# Reading the binding surface of a Hexamita tRNA deaminase

A loop isoleucine, ringed by hydrophobic binder side chains, stood out at this site on tRNA(adenine(34)) deaminase from Hexamita inflata. The starting design was a 63-residue minibinder with three helices.

Target: MNHEKFMKIALQQAQLALDNQQVPISCVIVRDGEVIAQGYNLTSKSPIHHAELVAMNNIDTTIPFDLYVTVEPCIMCASALMQTNVNCIYYGASNSKFGGCGGVVTIVPEEPWKQLKLEGGIMENEAIELLKQFFERPNEKKAKM

Starting binder: SEREERLKYFKKLVEKVAKDNPEVKQHFLLAIFFVLYFPSNGLKETLKKPDEFAKKNGIDFPF

This is the structural model for those sequences.
Amino acid sequence: MNHEKFMKIALQQAQLALDNQQVPISCVIVRDGEVIAQGYNLTSKSPIHHAELVAMNNIDTTIPFDLYVTVEPCIMCASALMQTNVNCIYYGASNSKFGGCGGVVTIVPEEPWKQLKLEGGIMENEAIELLKQFFERPNEKKAKM
Amino acid sequence: SEREERLKYFKKLVEKVAKDNPEVKQHFLLAIFFVLYFPSNGLKETLKKPDEFAKKNGIDFPF
């Protein structure tokens, strides 16, 4: 599987979000080897519009898909994903504070016959670097000294 | 009912996890809307109440 191909596309979108002063977390949705939807955090409009929900709003989630996201889905987004026919969730950086795919808890599908693949650490360092640039930005007033 | 079983599952998760991780309580409260109504209502409709809840309570989730 070429997981780095699709994670790289997500990271490019996350870089765009960073350039626009948004939280640099992005998601791509893949079906049959093609990107069919993208989204990045739109938390300036609503605090709950995370990249995964933004991306999913543009597809029919009753048809199976794979999801690539630069940061582990939080519990809210993982719970939403478990109500869909997602096959695979691939993520970059872990989310130890809010993660629903291994960080705090692993949310499982309700159907016992459904198997879900969760895989993290894909281009993790690149994802972490974007988060660092956003959350650790120097204060412009201090930088003028 | 199917909704009652989903709520029981989430109630167990809240009790098990939020006790030791109080910072995720808001994530579980918001997740309930998706457990109950998604995908039956579609994402746009499912988001209406949690959007209202987040605004009313001043919730800020960066990720």

All structures and binding changes here were predicted by computer, not observed. Each mutant was compared with the parent, meaning the best design up to that point.

## Helix 3 and its surroundings

Introducing L47I improved predicted binding. The binder's Leu47, in helix 3, had rested against target Ile48. Isoleucine kept that contact and also reached target Leu53, so moving the side-chain branch probably suited this hydrophobic patch. This mutant became the parent.

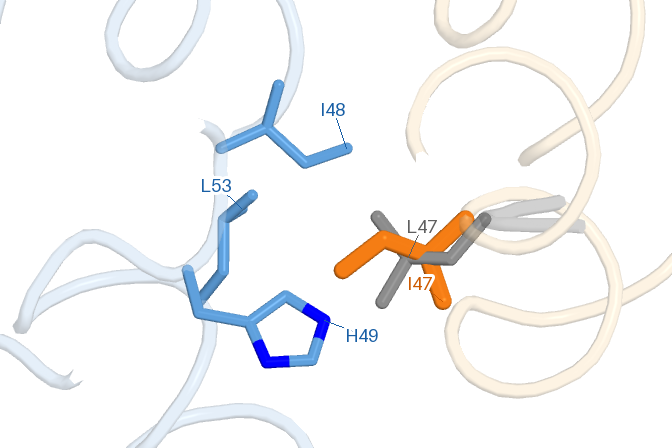
L47I beside target Ile48, His49 and Leu53, with the old side chain gray, the new one orange and target residues blue. Only one of the repeated predictions is pictured each time, with dashes for its possible hydrogen bonds; the text follows the consensus of the predictions, so the two can differ.

The binder bearing Y9H, D51G and K55R was predicted to underperform the parent. In helix 1, Tyr9 had lain against target Glu110, whereas histidine only grazed target Ile107. Glycine removed Asp51's hydrogen bond to target Ser46 and its packing on Ile48, and Arg55 lost the lysine's contact with Ser46. Any of these losses could have contributed.

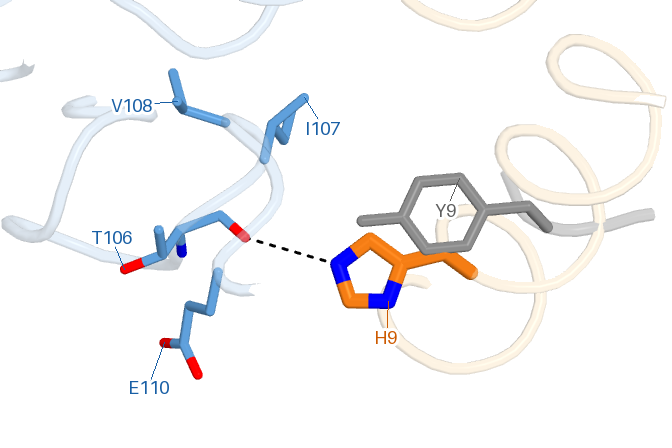
Y9H with target Thr106, Ile107, Val108 and Glu110.

## Helix 2 and the target's helical face

In the F34Y mutant, the modelled interaction was greatly weakened. Binder Phe34 had sat among target Leu53, Met76 and Ala80, but tyrosine gave no reliable binding pose. Its hydroxyl may have been hard to accommodate among nonpolar neighbours.

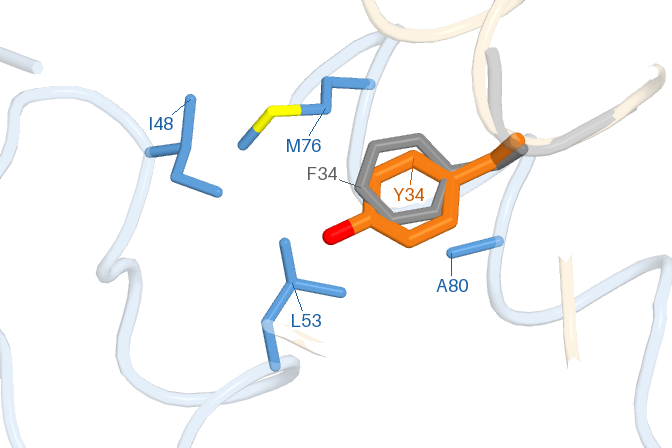
F34Y with target Ile48, Leu53, Met76 and Ala80.

With F34D, P39Y and F63Y, the expected fit was far worse than the parent's, and no convincing complex emerged. Aspartate put a charge at that same nonpolar position. Binder Pro39 had touched target Gln83, and the terminal Phe63 had nestled against target Ile25, Asn95 and Phe135. The charge was a plausible culprit, but it was not tested alone.

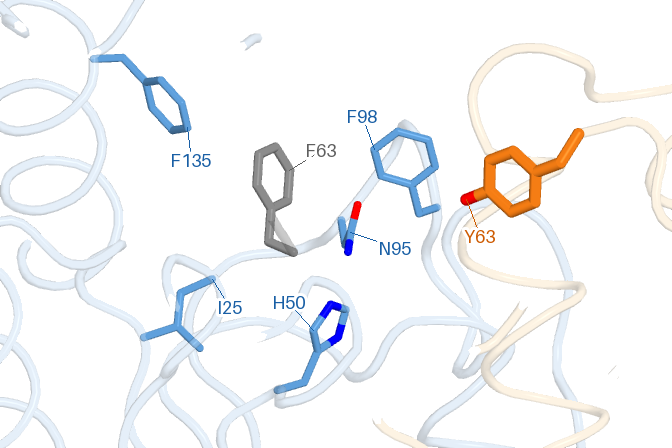
F63Y, laid onto the parent's pose, with target Ile25, His50, Asn95, Phe98 and Phe135.

For F28I, predicted binding deteriorated sharply. Binder Phe28 had packed against target Ile75, and with isoleucine the binder could not be placed confidently. Hydrophobicity alone was apparently insufficient, and the ring's shape or reach may have mattered.

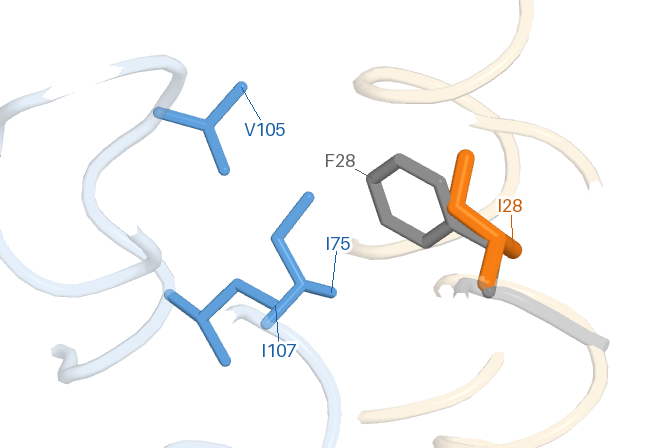
F28I with target Ile75, Val105 and Ile107.

F28A, K44R and D51P together made the binder a weaker predicted partner. Alanine lost the Ile75 contact, proline lost the hold on target Ser46 and Ile48, and Arg44 brushed target Asn57 as lysine had. The pose shifted, bringing binder Arg6 and Tyr9 against target Trp113. The contacts did not explain why this fared less badly than F28I.

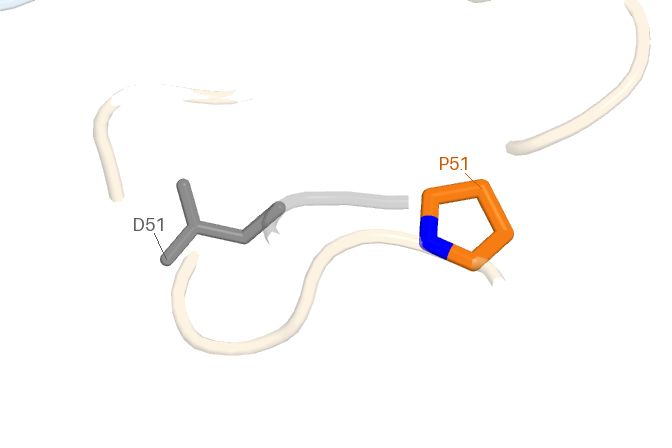
D51P, with the old binder laid onto the new pose and no target residue close enough to draw.

Introducing L30Q, F34W and D51N impaired predicted binding. Gln30 kept leucine's contact with target Met76 but lost Ile48. Trp34 held target Met76 and Ala80 while trading Leu53 for Ile48, and Asn51 made no lasting contact. The binder still docked, in a shifted pose, so bulk alone seemed an unlikely explanation for the tyrosine result at position 34.

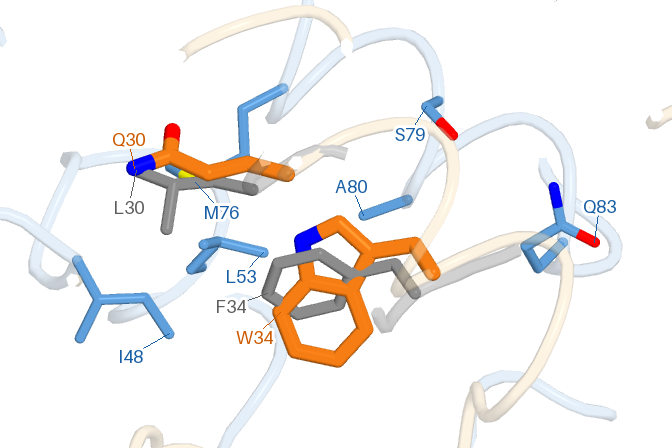
F34W and L30Q with target Ile48, Leu53, Met76, Ser79, Ala80 and Gln83.

The binder bearing A31L fell far below the parent in predicted binding. Ala31, in helix 2, had only skimmed target Ile75, Met76 and Ser79, and leucine left no credible pose. Those light contacts probably marked a close approach with little spare room.

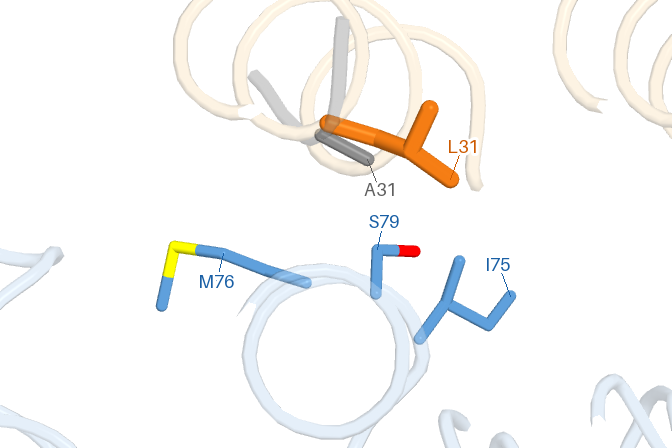
A31L with target Ile75, Met76 and Ser79.

## The flanks of helix 2

In the mutant with Y9R, N21Q and V24S, the computed interaction was severely weakened and the pose became uncertain. Binder Tyr9 had contacted target Glu110. In the binder's first loop, Asn21 had met target Val104, and Val24 had touched target Ile75, Phe98 and Val104. Serine may have been too small and polar for that patch, though the edits could not be separated.

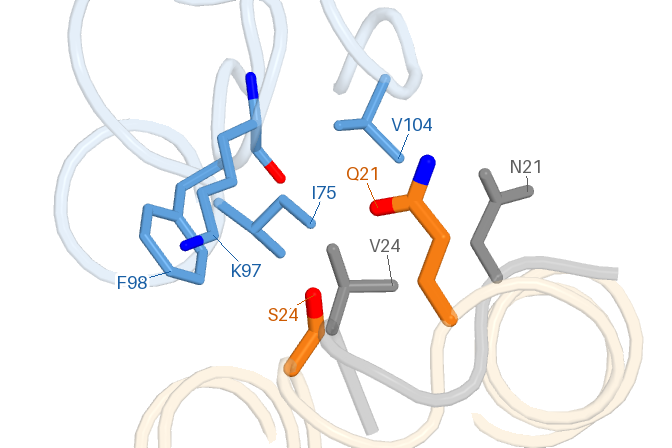
V24S and N21Q with target Ile75, Lys97, Phe98 and Val104.

L43K gave a much poorer expected fit than the parent, with no dependable pose. Leu43, in binder helix 3, had covered target Leu53, Met56 and Asn57. Lysine probably lost leucine's snug packing while bringing a charge to a largely nonpolar surface.

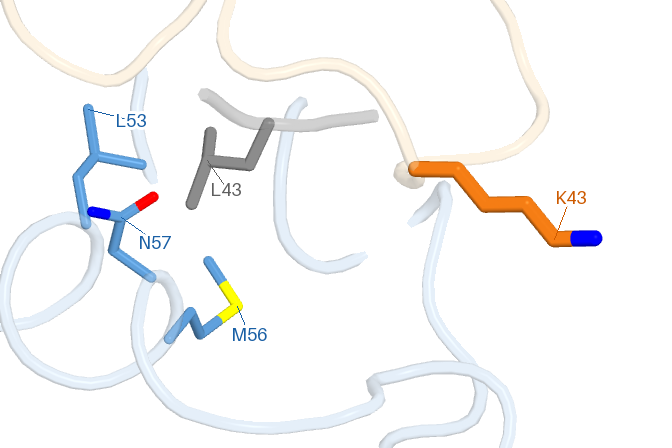
L43K, laid onto the parent's pose, with target Leu53, Met56 and Asn57.

With L13K, N21H and P50V, predicted binding improved. Binder Leu13 had packed on target Val105 and Ile107, while lysine kept Val105 and formed a salt bridge with target Glu110. His21 lost the Val104 contact, and binder Val50 touched target Ile48 as proline had. The charge pairing may have helped, as may removing a proline from helix 3. All three edits were carried into the new parent.

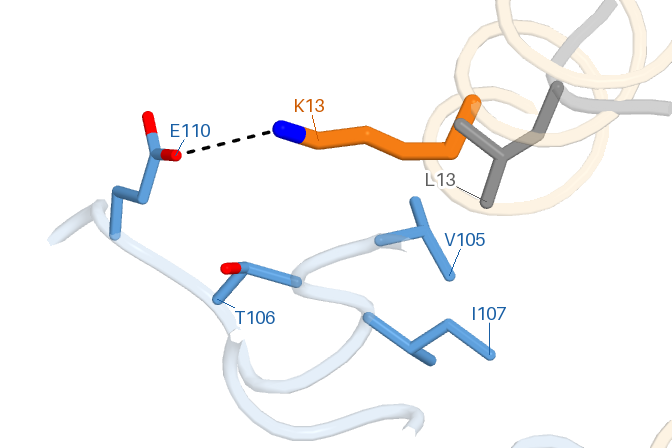
L13K with target Val105, Thr106, Ile107 and Glu110.

## Close approaches along the helices

V35H, L43T and A54L made the binder far less potent in the prediction. His35 hydrogen-bonded to target Gln83, which valine had only brushed. Thr43 kept target Asn57 but exchanged Met56 for Leu53, and Leu54 scarcely reached target Ile48, much like alanine. The new hydrogen bond did not rescue a mutant that had, again, given up Leu43.

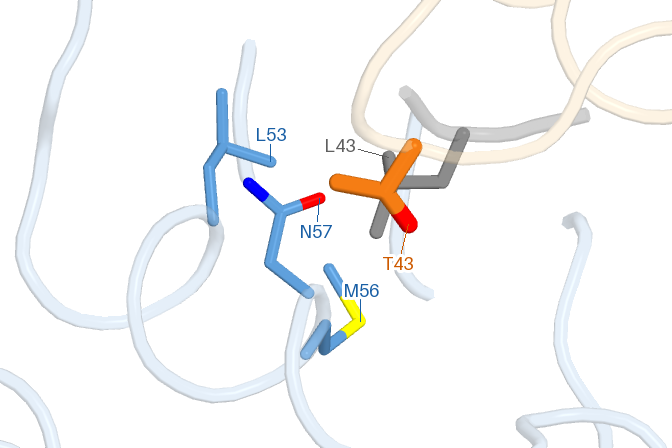
L43T with target Leu53, Met56 and Asn57.

Introducing A31K badly impaired predicted binding. In this parent, Ala31 touched target Ile75 and made a backbone hydrogen bond to target Ser79. Lysine reached Ile75, Ser79 and Ile107 but lost that bond, and binder Phe34 and Phe38 lost contact with target Ser79 and Ala80, respectively. The longer side chain may have wedged the helices apart.

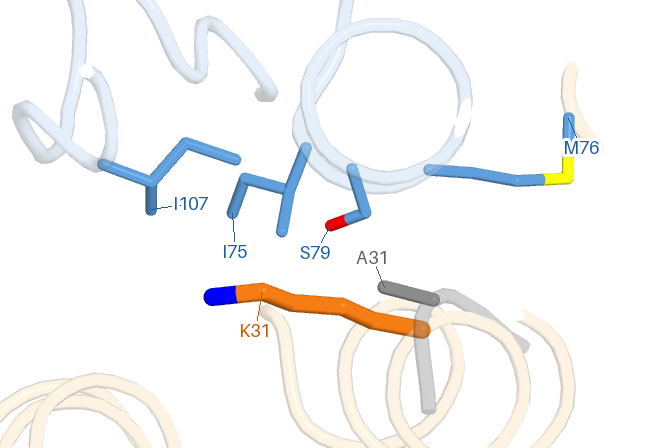
A31K with target Ile75, Met76, Ser79 and Ile107.

The binder bearing A31V, V35A and D51V was predicted to trail the parent by a wide margin. Val31 touched target Ser79 but lost the hydrogen bond and Ile75. Ala35 no longer reached the target, and Val51 kept target Ile48 without bonding to Ser46. This was consistent with crowding at position 31, without isolating it.

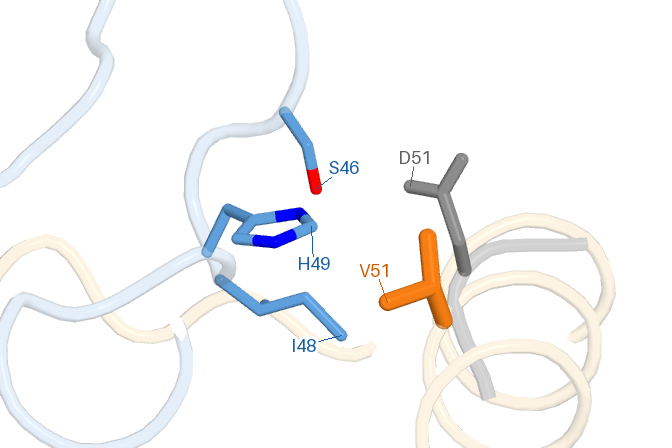
D51V with target Ser46, Ile48 and His49.

## The target loops around Phe98

In the mutant with V14L, V24L and K55R, the modelled interaction was greatly strengthened. Leu14, in helix 1, reached target Ile107, where valine had made no stable contact. Leu24 traded target Ile75 for Phe98 and Val104. Arg55 left target Ser46, hydrogen-bonding to the backbone of target Lys45 and lying against its Pro47.

The longer leucines plausibly filled hydrophobic gaps, but no single edit could take the credit, and K55R had also appeared in a weaker mutant. All three passed into the new parent.

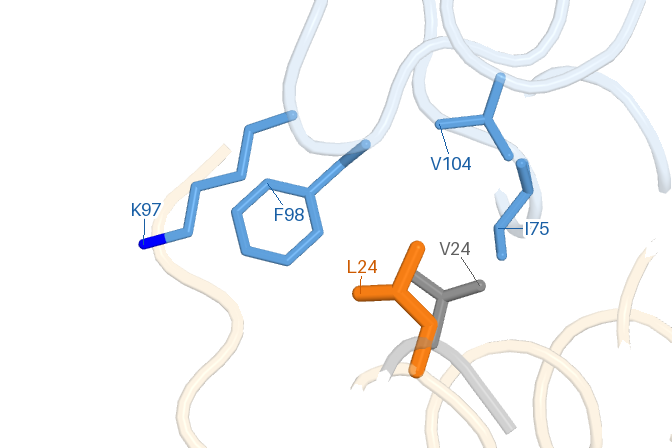
V24L with target Ile75, Lys97, Phe98 and Val104.

With F38W, I47Q and F61L, the expected fit fell far short of the parent's. Trp38 retained target Ala80, Gln83 and Thr84, while Gln47 kept target Leu53 and added a hydrogen bond to Asn57. In the binder's tail, Leu61 held target His50 and Met76 but lost Cys74 and Phe98. Losing that ring may have mattered, though binder Tyr9 and Phe10 also lost distant contacts.

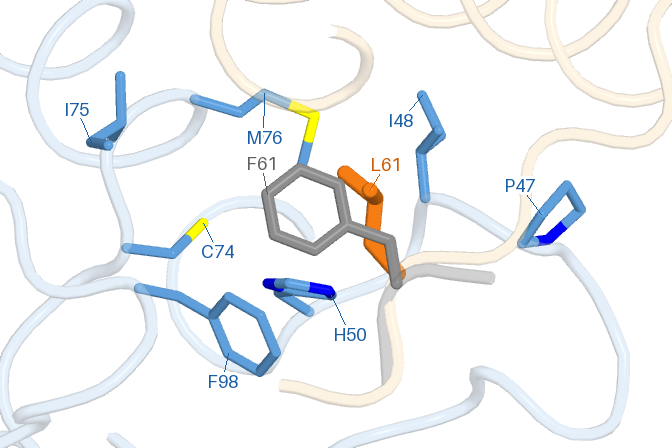
F61L with target Pro47, Ile48, His50, Cys74, Ile75, Met76 and Phe98.

## The whole interface

The best design combined L47I, L13K, N21H, P50V, V14L, V24L and K55R. Its predicted binding was far better than the starting binder's, with a confidently modelled interface.

Final binder: SEREERLKYFKKKLEKVAKDHPELKQHFLLAIFFVLYFPSNGLKETIKKVDEFARKNGIDFPF

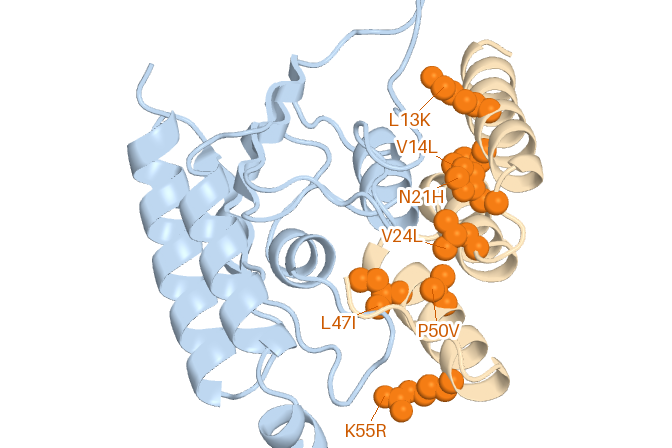
The final complex, with the target pale blue, the binder pale orange and changed side chains as orange spheres.

The predictions favored a hydrophobic core of binder Phe28 against target Ile75, Phe34 among target Leu53, Met76 and Ala80, and Leu43 over target Met56 and Asn57. Isoleucine suited binder position 47 beside target Leu53, and alanine suited the tight approach at 31.

With less certainty, since these edits came in groups, they favored binder leucines at 14 and 24 and phenylalanines at 38, 61 and 63. The same caution applied to the binder's polar contacts: Asp51 to target Ser46, Arg55 to the Lys45 backbone, and Lys13, which finally bonded to the Thr106 backbone.

The changes to avoid were larger side chains at binder position 31, smaller ones at 28, and polar or charged groups at 34 and 43.